# Antibody Fv edits against competence protein ComFB

Target, competence protein ComFB from Tissierellia (possibly a single domain): MKLHNLIEDEVFNAIDSIKNEVQVKCLCEKCKLDIAAIALNNLSPKYIVTEEGYVYAKANSMNYQFNTDVIAAVTEAMKIVGKNPKHD

Starting Fv, with heavy (HC) and light (LC) chains each numbered sequentially: VH: QVQLQQPGAELVKPGASVKMSCKASGYNFLLGDITWVKQRPGQGLEWIGDIQTYRGAINYNEKFKSKATLTVDTSSSTAYMQLRSLTSEDSAVYYCARYPINIPGANPGNRYWGQGTSVTVSS VL: DIVLTQSPVSLAVSLGQRATISCRASESLIEDDDNELYWYQQKPGQAPKLLIYRASNLKSGIPARFSGSGSRTDFTLTIHPVEADDVATYYCQQDKKTPLTFGGGTKLEIK

Backbone model:
Amino acid sequence: MKLHNLIEDEVFNAIDSIKNEVQVKCLCEKCKLDIAAIALNNLSPKYIVTEEGYVYAKANSMNYQFNTDVIAAVTEAMKIVGKNPKHD
Amino acid sequence: QVQLQQPGAELVKPGASVKMSCKASGYNFLLGDITWVKQRPGQGLEWIGDIQTYRGAINYNEKFKSKATLTVDTSSSTAYMQLRSLTSEDSAVYYCARYPINIPGANPGNRYWGQGTSVTVSS
Amino acid sequence: DIVLTQSPVSLAVSLGQRATISCRASESLIEDDDNELYWYQQKPGQAPKLLIYRASNLKSGIPARFSGSGSRTDFTLTIHPVEADDVATYYCQQDKKTPLTFGGGTKLEIK
């Protein structure tokens, strides 16, 4: 069993969704983590308990829609990181 | 494909209000801002304002701030503009347009327009 | 407010020739090293259609005979060779500063 912040999954899904929707070409792993850190620090956490190697249905949905708060936090984080990339 | 559906025409009386829709499809509604533009017959284009669909933040042209109200309903992927206290000066075609969210690296060329709503204010 | 002044107000060009449309801004349109100037084509009864974004970038699906140039305050839309389908009104638009503003338009005709 692991303690997991469900908002982390939503943030990473939002990063990938925004990248694909607006066709941002270069988003390295460091930039993704910087964006995720900024976004997560501006969001309320949602901790759940999961078994290692499994994700419970309440954590993911094939028809799941992004929360407006998550989209807002990630969008603002992308603006910050995009202006000052710390990327090799 | 990106589409913005607008009603074709509205006939309204002076002093009344009209609320027009802009129904979006073919993209994630939260990842595109809705912009509204006025064009009077035979004249140029005037920016009314835009609404960031993901947070509801609005930028109004000061000229239209007392005339127009912008809203969104994210559950139906629809943006609305209400015009109040209508006069003959409000007779125009009103376009909605989808602009991509403004982040570094985003392609600002992904702008798409509805076909416009023709508003006629007559007694 | 940023004023965009287009010239000429109208022009007539022979098929196959070059059309040149100017847009002058009342202040620099540079933001983050990009010129926030956009060119639209509008045919009667139709919505504006984006041709050029950020002064010189051709939107996907627009013919290569359309091109944009210029920087800061002086911008040009060039159509070469002009075809019959190009009969329309052309607008420049700035997206640097609210309120967003459009030029007065340039009507292109075939002579």
């Amino acid at each position: 069993m692991k303690l997991h912040n469900l908002i982390e999954d939503e943030v990473f899904n939002a990063i990938d969704s925004i990248k694909n929707e607006v066709q941002v070409k270069c988003l390295c792993e460091k930039c993704k983590l910087d964006i995720a850190a900024i976004a997560l620090n501006n969001l309320s956490p949602k901790y759940i308990v999961t078994e290692e190697g499994y994700v419970y249905a309440k954590a993911n949905s094939m028809n799941y829609q992004f929360n407006t708060d998550v989209i807002a936090a990630v969008t603002e984080a992308m603006k910050i990181v995009g202006k000052n990339p710390k990327h090799d | 494909q990106v589409q913005l559906q607008q009603p074709g025409a509205e006939l309204v009386k002076p002093g009344a209000s009209v609320k027009m829709s802009c129904k979006a499809s073919g993209y994630n509604f939260l990842l595109g801002d809705i912009t509204w533009v006025k064009q009077r017959p035979g004249q140029g284009l005037e920016w009314i304002g835009d609404i960031q669909t993901y947070r509801g933040a609005i930028n109004y042209n000061e000229k239209f701030k007392s005339k127009a109200t912008l809203t969104v309903d994210t559950s139906s992927s629809t943006a609305y503009m209400q015009l109040r206290s209508l006069t003959s000066e409000d007779s125009a075609v009103y376009y909605c347009a989808r602009y991509p969210i403004n982040i570094p690296g985003a392609n600002p060329g992904n702008r798409y327009w509805g076909q416009g709503t023709s508003v006629t204010v007559s007694s | 407010d940023i004023v965009l002044t287009q010239s000429p107000v109208s022009l007539a060009v022979s098929l196959g020739q070059r059309a040149t449309i100017s847009c002058r801004a009342s202040e620099s349109l540079i933001e983050d090293d990009d010129n926030e100037l956009y060119w639209y084509q509008q045919k009667p009864g139709q919505a504006p259609k984006l041709l050029i974004y950020r002064a010189s970038n051709l939107k996907s699906g627009i013919p290569a005979r359309f091109s944009g140039s210029g920087s800061r305050t002086d911008f040009t839309l060039t159509i070469h060779p002009v075809e019959a389908d190009d009969v329309a009104t052309y607008y420049c638009q700035q997206d640097k500063k609210t309120p967003l503003t459009f030029g007065g338009g340039t009507k292109l005709e075939i002579k």

All structures and binding effects were predicted by computer, not measured.

## Trial 1: HC p.Ile103Phe/p.Gly105Gln/p.Ala106Gln

Introducing HC p.Ile103Phe/p.Gly105Gln/p.Ala106Gln weakened predicted binding relative to the parent sequence, here the starting design. In CDR-H3, Ile103 had packed against target Val22 and Met78, Ala106 had met Val22, and Gly105 had grazed target Gln23 and Val24. The variant could not be placed reliably; enlarging three nearby side chains may have crowded the loop.

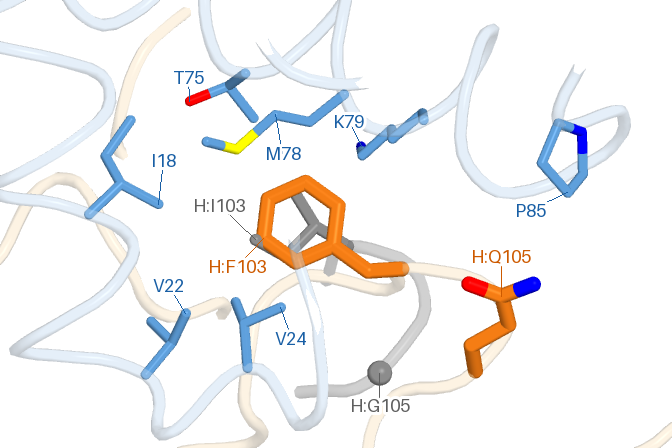
HC p.Ile103Phe/p.Gly105Gln near target Val22, Val24 and Met78, with old side chains gray, new ones orange and target residues blue. Only one of the repeated predictions is pictured each time, with dashes for its possible hydrogen bonds; the description keeps to bonds found in a majority of the models.

## Trial 2: HC p.Tyr54Met/p.Asn102Glu/p.Ala106Ser

The predicted effect of HC p.Tyr54Met/p.Asn102Glu/p.Ala106Ser on binding was unfavorable. Tyr54 in CDR-H2 had rested on target Ala72 and Thr75 and hydrogen-bonded to Glu76, a bond methionine cannot donate. HC Asn102 had only brushed target Lys79, while serine made HC position 106, beside target Val22, more polar. With no dependable pose, the cause remained open.

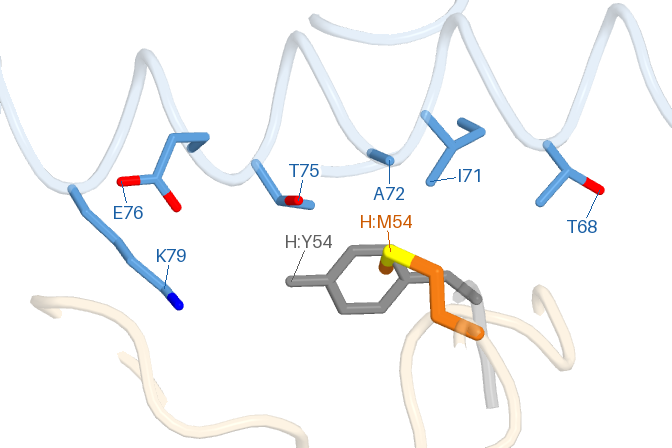
HC p.Tyr54Met with target Ala72, Thr75 and Glu76.

## Trial 3: HC p.Leu31Ile/p.Tyr54Asn/p.Pro108Ser

HC p.Leu31Ile/p.Tyr54Asn/p.Pro108Ser was a predicted winner and became the parent sequence. In CDR-H1, Ile31 kept leucine's contacts with target Ile18 and Glu21 but lost Ile71. HC Asn54 packed against target Ile71 and Ala72 and hydrogen-bonded to Thr75 instead of Glu76. HC position 108 made no lasting contact before or after.

HC Gln52 gained hydrogen bonds to target Glu76 and Lys79, and HC Arg55 now packed against Glu76. The smaller residue at 54 may have let these neighbors approach the helix, although no edit was tested alone.

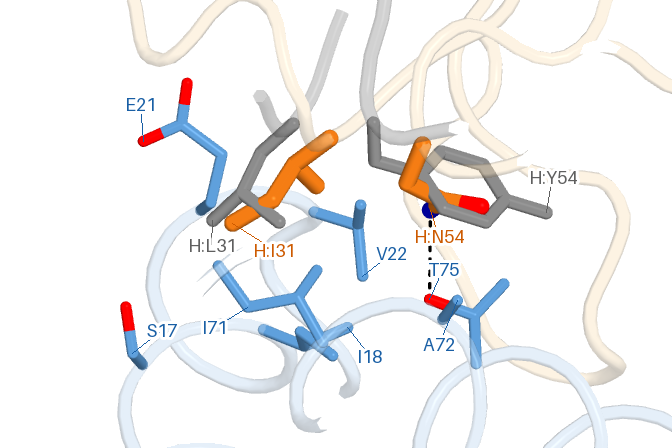
HC p.Leu31Ile/p.Tyr54Asn with target Ile18, Glu21, Ile71, Ala72 and Thr75.

## Trial 4: HC p.Leu30His/p.Gln52Met/p.Asn107Trp

With HC p.Leu30His/p.Gln52Met/p.Asn107Trp, binding was expected to fall far below that of the parent sequence. Leu30 had supplied nonpolar packing against target Thr68 and Ile71, and Asn107 had hydrogen-bonded to target Val22 (through the backbone) and Gln23. No convincing complex emerged. Polar histidine, bulky tryptophan and methionine's inability to replace the HC Gln52 hydrogen bonds were all plausible causes.

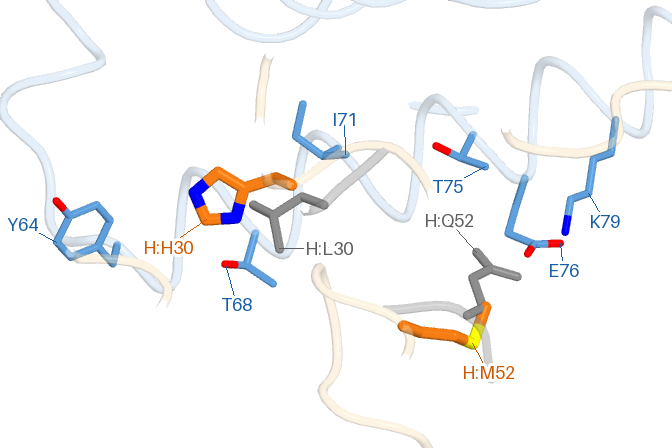
HC p.Leu30His/p.Gln52Met with target Thr68, Ile71, Glu76 and Lys79.

## Trial 5: HC p.Tyr27Ile/p.Asn102His/p.Gly105Glu

By the model's reckoning, HC p.Tyr27Ile/p.Asn102His/p.Gly105Glu bound much more weakly than the parent sequence. The original residues had only skimmed the target: Tyr27 at Glu21, Asn102 at Lys79, and Gly105 from Gln23 to Lys25. These contacts did not explain the loss, and the variant's placement was uncertain. Replacing the flexible glycine may have altered CDR-H3's shape.

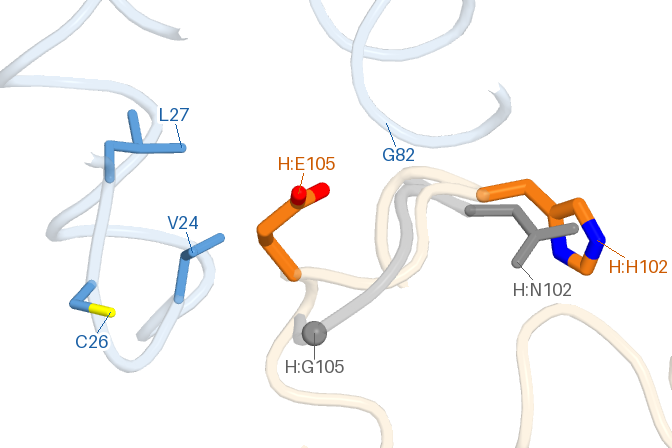
HC p.Asn102His/p.Gly105Glu laid onto the parent sequence's pose, with target Val24, Cys26 and Gly82.

## Trial 6: HC p.Gln52Lys/p.Arg98Lys/p.Asn110Tyr

Predicted binding dropped sharply when HC p.Gln52Lys/p.Arg98Lys/p.Asn110Tyr was introduced. In CDR-H3, Arg98 had formed a salt bridge with target Glu21, and Asn110 had lightly touched Glu21 and Gln23. No trustworthy pose was found. Lysine at HC 98 kept the charge but perhaps not the geometry; at HC 52 it could not accept a hydrogen bond from target Lys79 and might have repelled it.

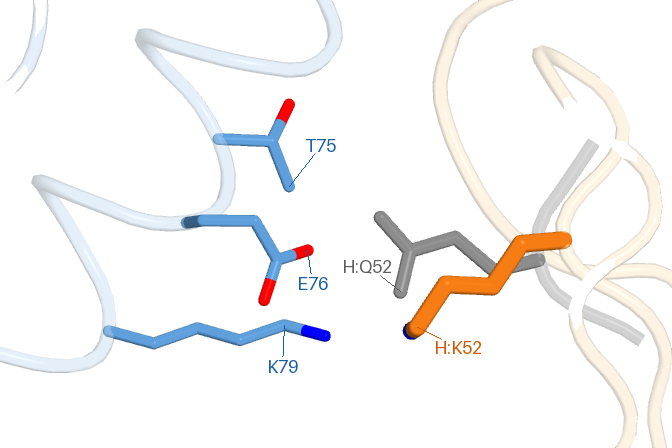
HC p.Gln52Lys laid onto the parent sequence's pose, with target Thr75, Glu76 and Lys79.

## Trial 7: HC p.Asn28Thr/p.Asn54Pro/p.Ile103Leu

HC p.Asn28Thr/p.Asn54Pro/p.Ile103Leu had a strongly unfavorable predicted effect. Asn28 in CDR-H1 had been marginal, near target Glu21 and Ile71, whereas Ile103 had packed against target Val24, Met78 and Lys79. The binding mode was unresolved. Proline removed the amide that bonded to target Thr75 and may have distorted CDR-H2, while leucine's different branching may have fitted less well.

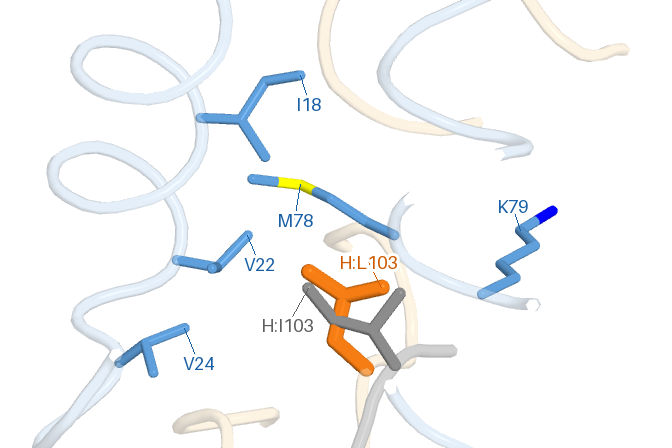
HC p.Ile103Leu with target Val24, Met78 and Lys79.

## Trial 8: HC p.Asn54Tyr/p.Asn107Ser and LC p.Lys59Glu

HC p.Asn54Tyr/p.Asn107Ser with LC p.Lys59Glu was a predicted loser by a wide margin. The HC edits replaced asparagines that had hydrogen-bonded to target Thr75 and Gln23, respectively. LC Lys59 in CDR-L2 had made no consistent contact. Lacking a credible pose, the trial could not separate the altered side-chain reach from the charge reversal.

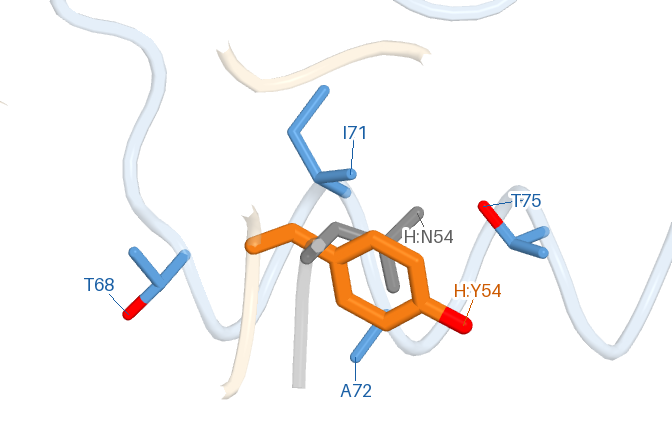
HC p.Asn54Tyr with target Ile71, Ala72 and Thr75.

## Trial 9: HC p.Ile101Leu/p.Asn102Arg and LC p.Asp32Tyr

With HC p.Ile101Leu/p.Asn102Arg and LC p.Asp32Tyr, binding was expected to increase, and this variant became the parent sequence. In CDR-L1, Tyr32 packed against target Lys83, which aspartate had hardly reached; an aromatic ring can lie along lysine's aliphatic stem. HC Leu101 kept target Thr75 but lost Val22, and HC Arg102, like asparagine, only grazed target Lys79.

HC Ile31 gained target Ser17, and HC Gly105 and Asn107 formed backbone hydrogen bonds with target Lys25 and Gln23, respectively. A better-seated CDR-H3 and the tyrosine contact may both have contributed.

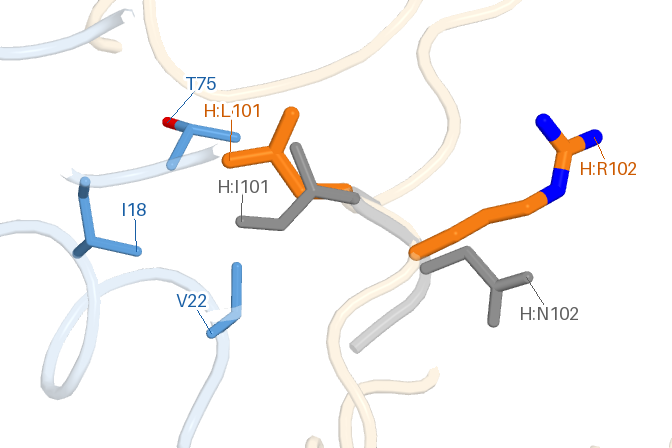
HC p.Ile101Leu/p.Asn102Arg with target Ile18, Val22 and Thr75.

## Trial 10: HC p.Asn54Tyr/p.Ser108Asn and LC p.Tyr32Asp

The model rated HC p.Asn54Tyr/p.Ser108Asn with LC p.Tyr32Asp a weaker binder than the parent sequence. Tyr54 hydrogen-bonded to target Glu76 instead of Thr75, while HC Gln52 lost its bonds to Glu76 and Lys79 and HC Arg55 its packing on Glu76. LC Asp32 gave up the packing against target Lys83. HC Asn108 added hydrogen bonds to the target's Glu21 and Val22 backbone and contact with Gln23, apparently too little to compensate.

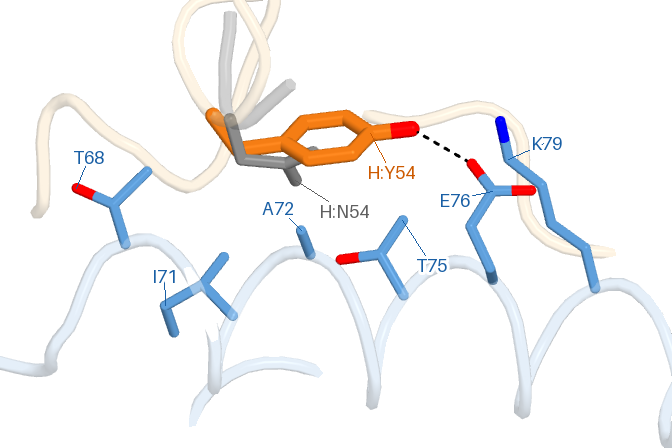
HC p.Asn54Tyr with target Ala72, Thr75, Glu76 and Lys79.

## Trial 11: HC p.Asn54Leu/p.Ile103His

Introducing HC p.Asn54Leu/p.Ile103His greatly weakened predicted binding. Leucine resembles asparagine in size but cannot reproduce its hydrogen bond to target Thr75. Histidine put a polar ring where isoleucine had met nonpolar target Met78. Either mismatch could have mattered, but no reliable structure was obtained.

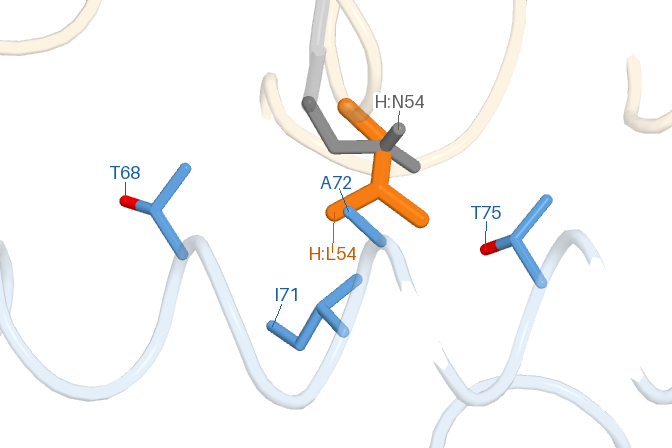
HC p.Asn54Leu laid onto the parent sequence's pose, with target Ile71, Ala72 and Thr75.

## Trial 12: HC p.Ile103Val/p.Gly105Asn

The computed effect of HC p.Ile103Val/p.Gly105Asn was very unfavorable. Val103 still met target Met78, and Asn105 kept the backbone bond to target Lys25 while also packing against it. HC Ser108 lost contact with target Val22. These modest changes did not account for so large a drop; valine may have filled the site less fully, or the loop may have needed glycine's flexibility.

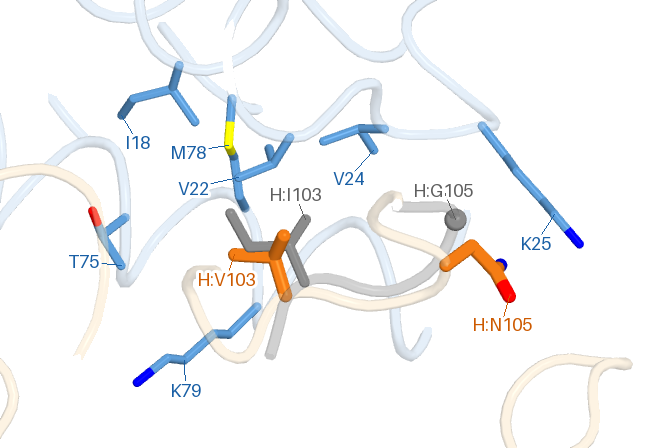
HC p.Ile103Val/p.Gly105Asn with target Val24, Lys25 and Met78.

## Trial 13: HC p.Arg55Asn/p.Asn107Val

HC p.Arg55Asn/p.Asn107Val came out a predicted winner and was carried forward as the parent sequence. Asn55 gave up arginine's salt bridge and packing with target Glu76, merely brushing it and Ala72. Val107 kept the backbone bond to target Val22, lost that to Gln23, and packed against both. HC Pro100 also gained Val22, while HC Ser108 lost it. Nonpolar cover for target Val22 may have outweighed the salt bridge, though the edits were not separated.

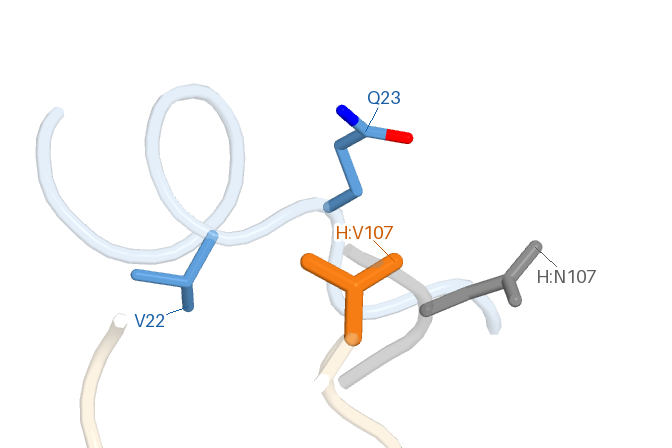
HC p.Asn107Val with target Val22 and Gln23.

## Trial 14: HC p.Leu101Phe/p.Gly105Leu and LC p.Tyr32His

For HC p.Leu101Phe/p.Gly105Leu with LC p.Tyr32His, binding was expected to decrease steeply. In the parent sequence, Leu101 had touched both target Val22 and Thr75; Phe101 kept only Thr75. HC Pro100 and Val107 also lost their Val22 packing, and LC His32 scarcely reached target Lys83.

HC Leu105 gained packing on target Val24 and Gly82 and a backbone bond to Lys25. HC Val107 bonded to the target's Gln23 backbone, and LC Asp34 formed a salt bridge with target Lys25. The larger side chains may have shifted CDR-H3 off Val22, at a cost these gains did not repay.

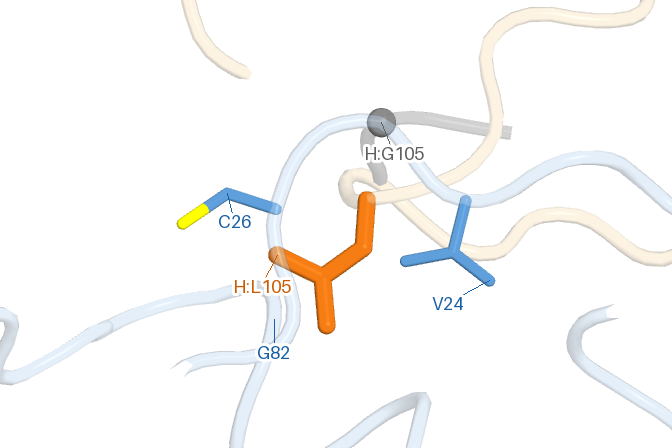
HC p.Gly105Leu with target Val24, Cys26 and Gly82.

## Trial 15: HC p.Asn54Tyr/p.Leu101Ile/p.Ala106Gly

HC p.Asn54Tyr/p.Leu101Ile/p.Ala106Gly was modelled as a far weaker binder than the parent sequence. Tyr54 kept target Ile71 and Ala72 but lacked the Thr75 hydrogen bond, and HC Gln52 lost its bond to target Glu76. HC Ile101, Gly106 and Val107 no longer packed against target Val22, with glycine lacking alanine's methyl group. New bonds from HC Val107 and Asn110 to the target backbone at Gln23 and Glu21 seemingly did not offset these losses.

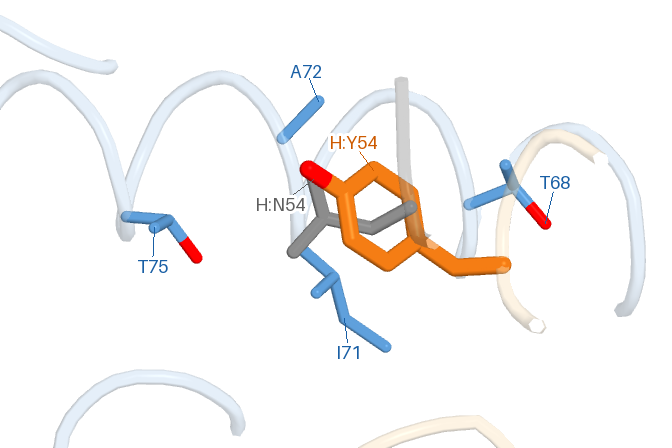
HC p.Asn54Tyr with target Ile71, Ala72 and Thr75.

## Best design and what the predictions favored

The trial 13 variant was the overall best, predicted to bind far better than the start, with moderate confidence in its interface. It carried HC p.Leu31Ile/p.Tyr54Asn/p.Arg55Asn/p.Ile101Leu/p.Asn102Arg/p.Asn107Val/p.Pro108Ser and LC p.Asp32Tyr.

Final sequence: VH: QVQLQQPGAELVKPGASVKMSCKASGYNFLIGDITWVKQRPGQGLEWIGDIQTNNGAINYNEKFKSKATLTVDTSSSTAYMQLRSLTSEDSAVYYCARYPLRIPGAVSGNRYWGQGTSVTVSS VL: DIVLTQSPVSLAVSLGQRATISCRASESLIEYDDNELYWYQQKPGQAPKLLIYRASNLKSGIPARFSGSGSRTDFTLTIHPVEADDVATYYCQQDKKTPLTFGGGTKLEIK

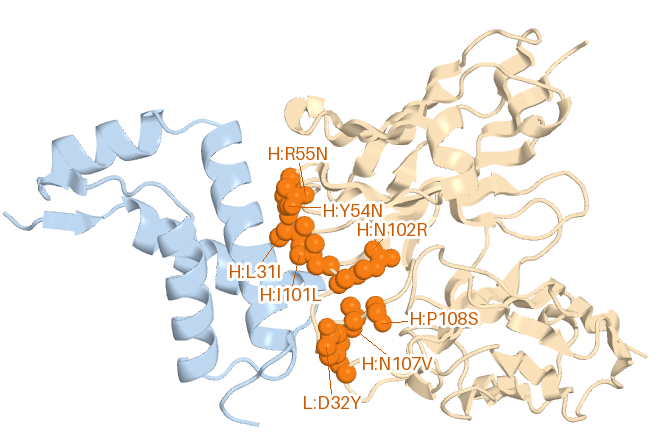
The whole final complex, with the target pale blue, the binder pale orange and side chains that differ from the start as orange spheres.

Because edits came in groups, preferences at single positions were inferences. The predictions favored compact nonpolar side chains around target Val22: HC Pro100, Leu101, Ala106 and Val107. Further packing came from HC Leu30 on target Thr68 and Ile71, HC Ile31 on target Ser17, Ile18 and Glu21, HC Ile103 on target Met78, and HC Pro104 on target Gly82 and Lys83. Aromatic LC Tyr32 also suited Lys83.

The favored polar partners were amides at HC 52 (for target Glu76 and Lys79) and HC 54 (for target Thr75), plus HC Arg98 for target Glu21. The HC Arg55 salt bridge appeared dispensable.

Every variant that replaced HC Gln52, Asn54, Ile103, Gly105 or Ala106 fared worse. The predictions argued against those replacements, against tyrosine at HC 54, and against trading packing on target Val22 for extra backbone bonds nearby.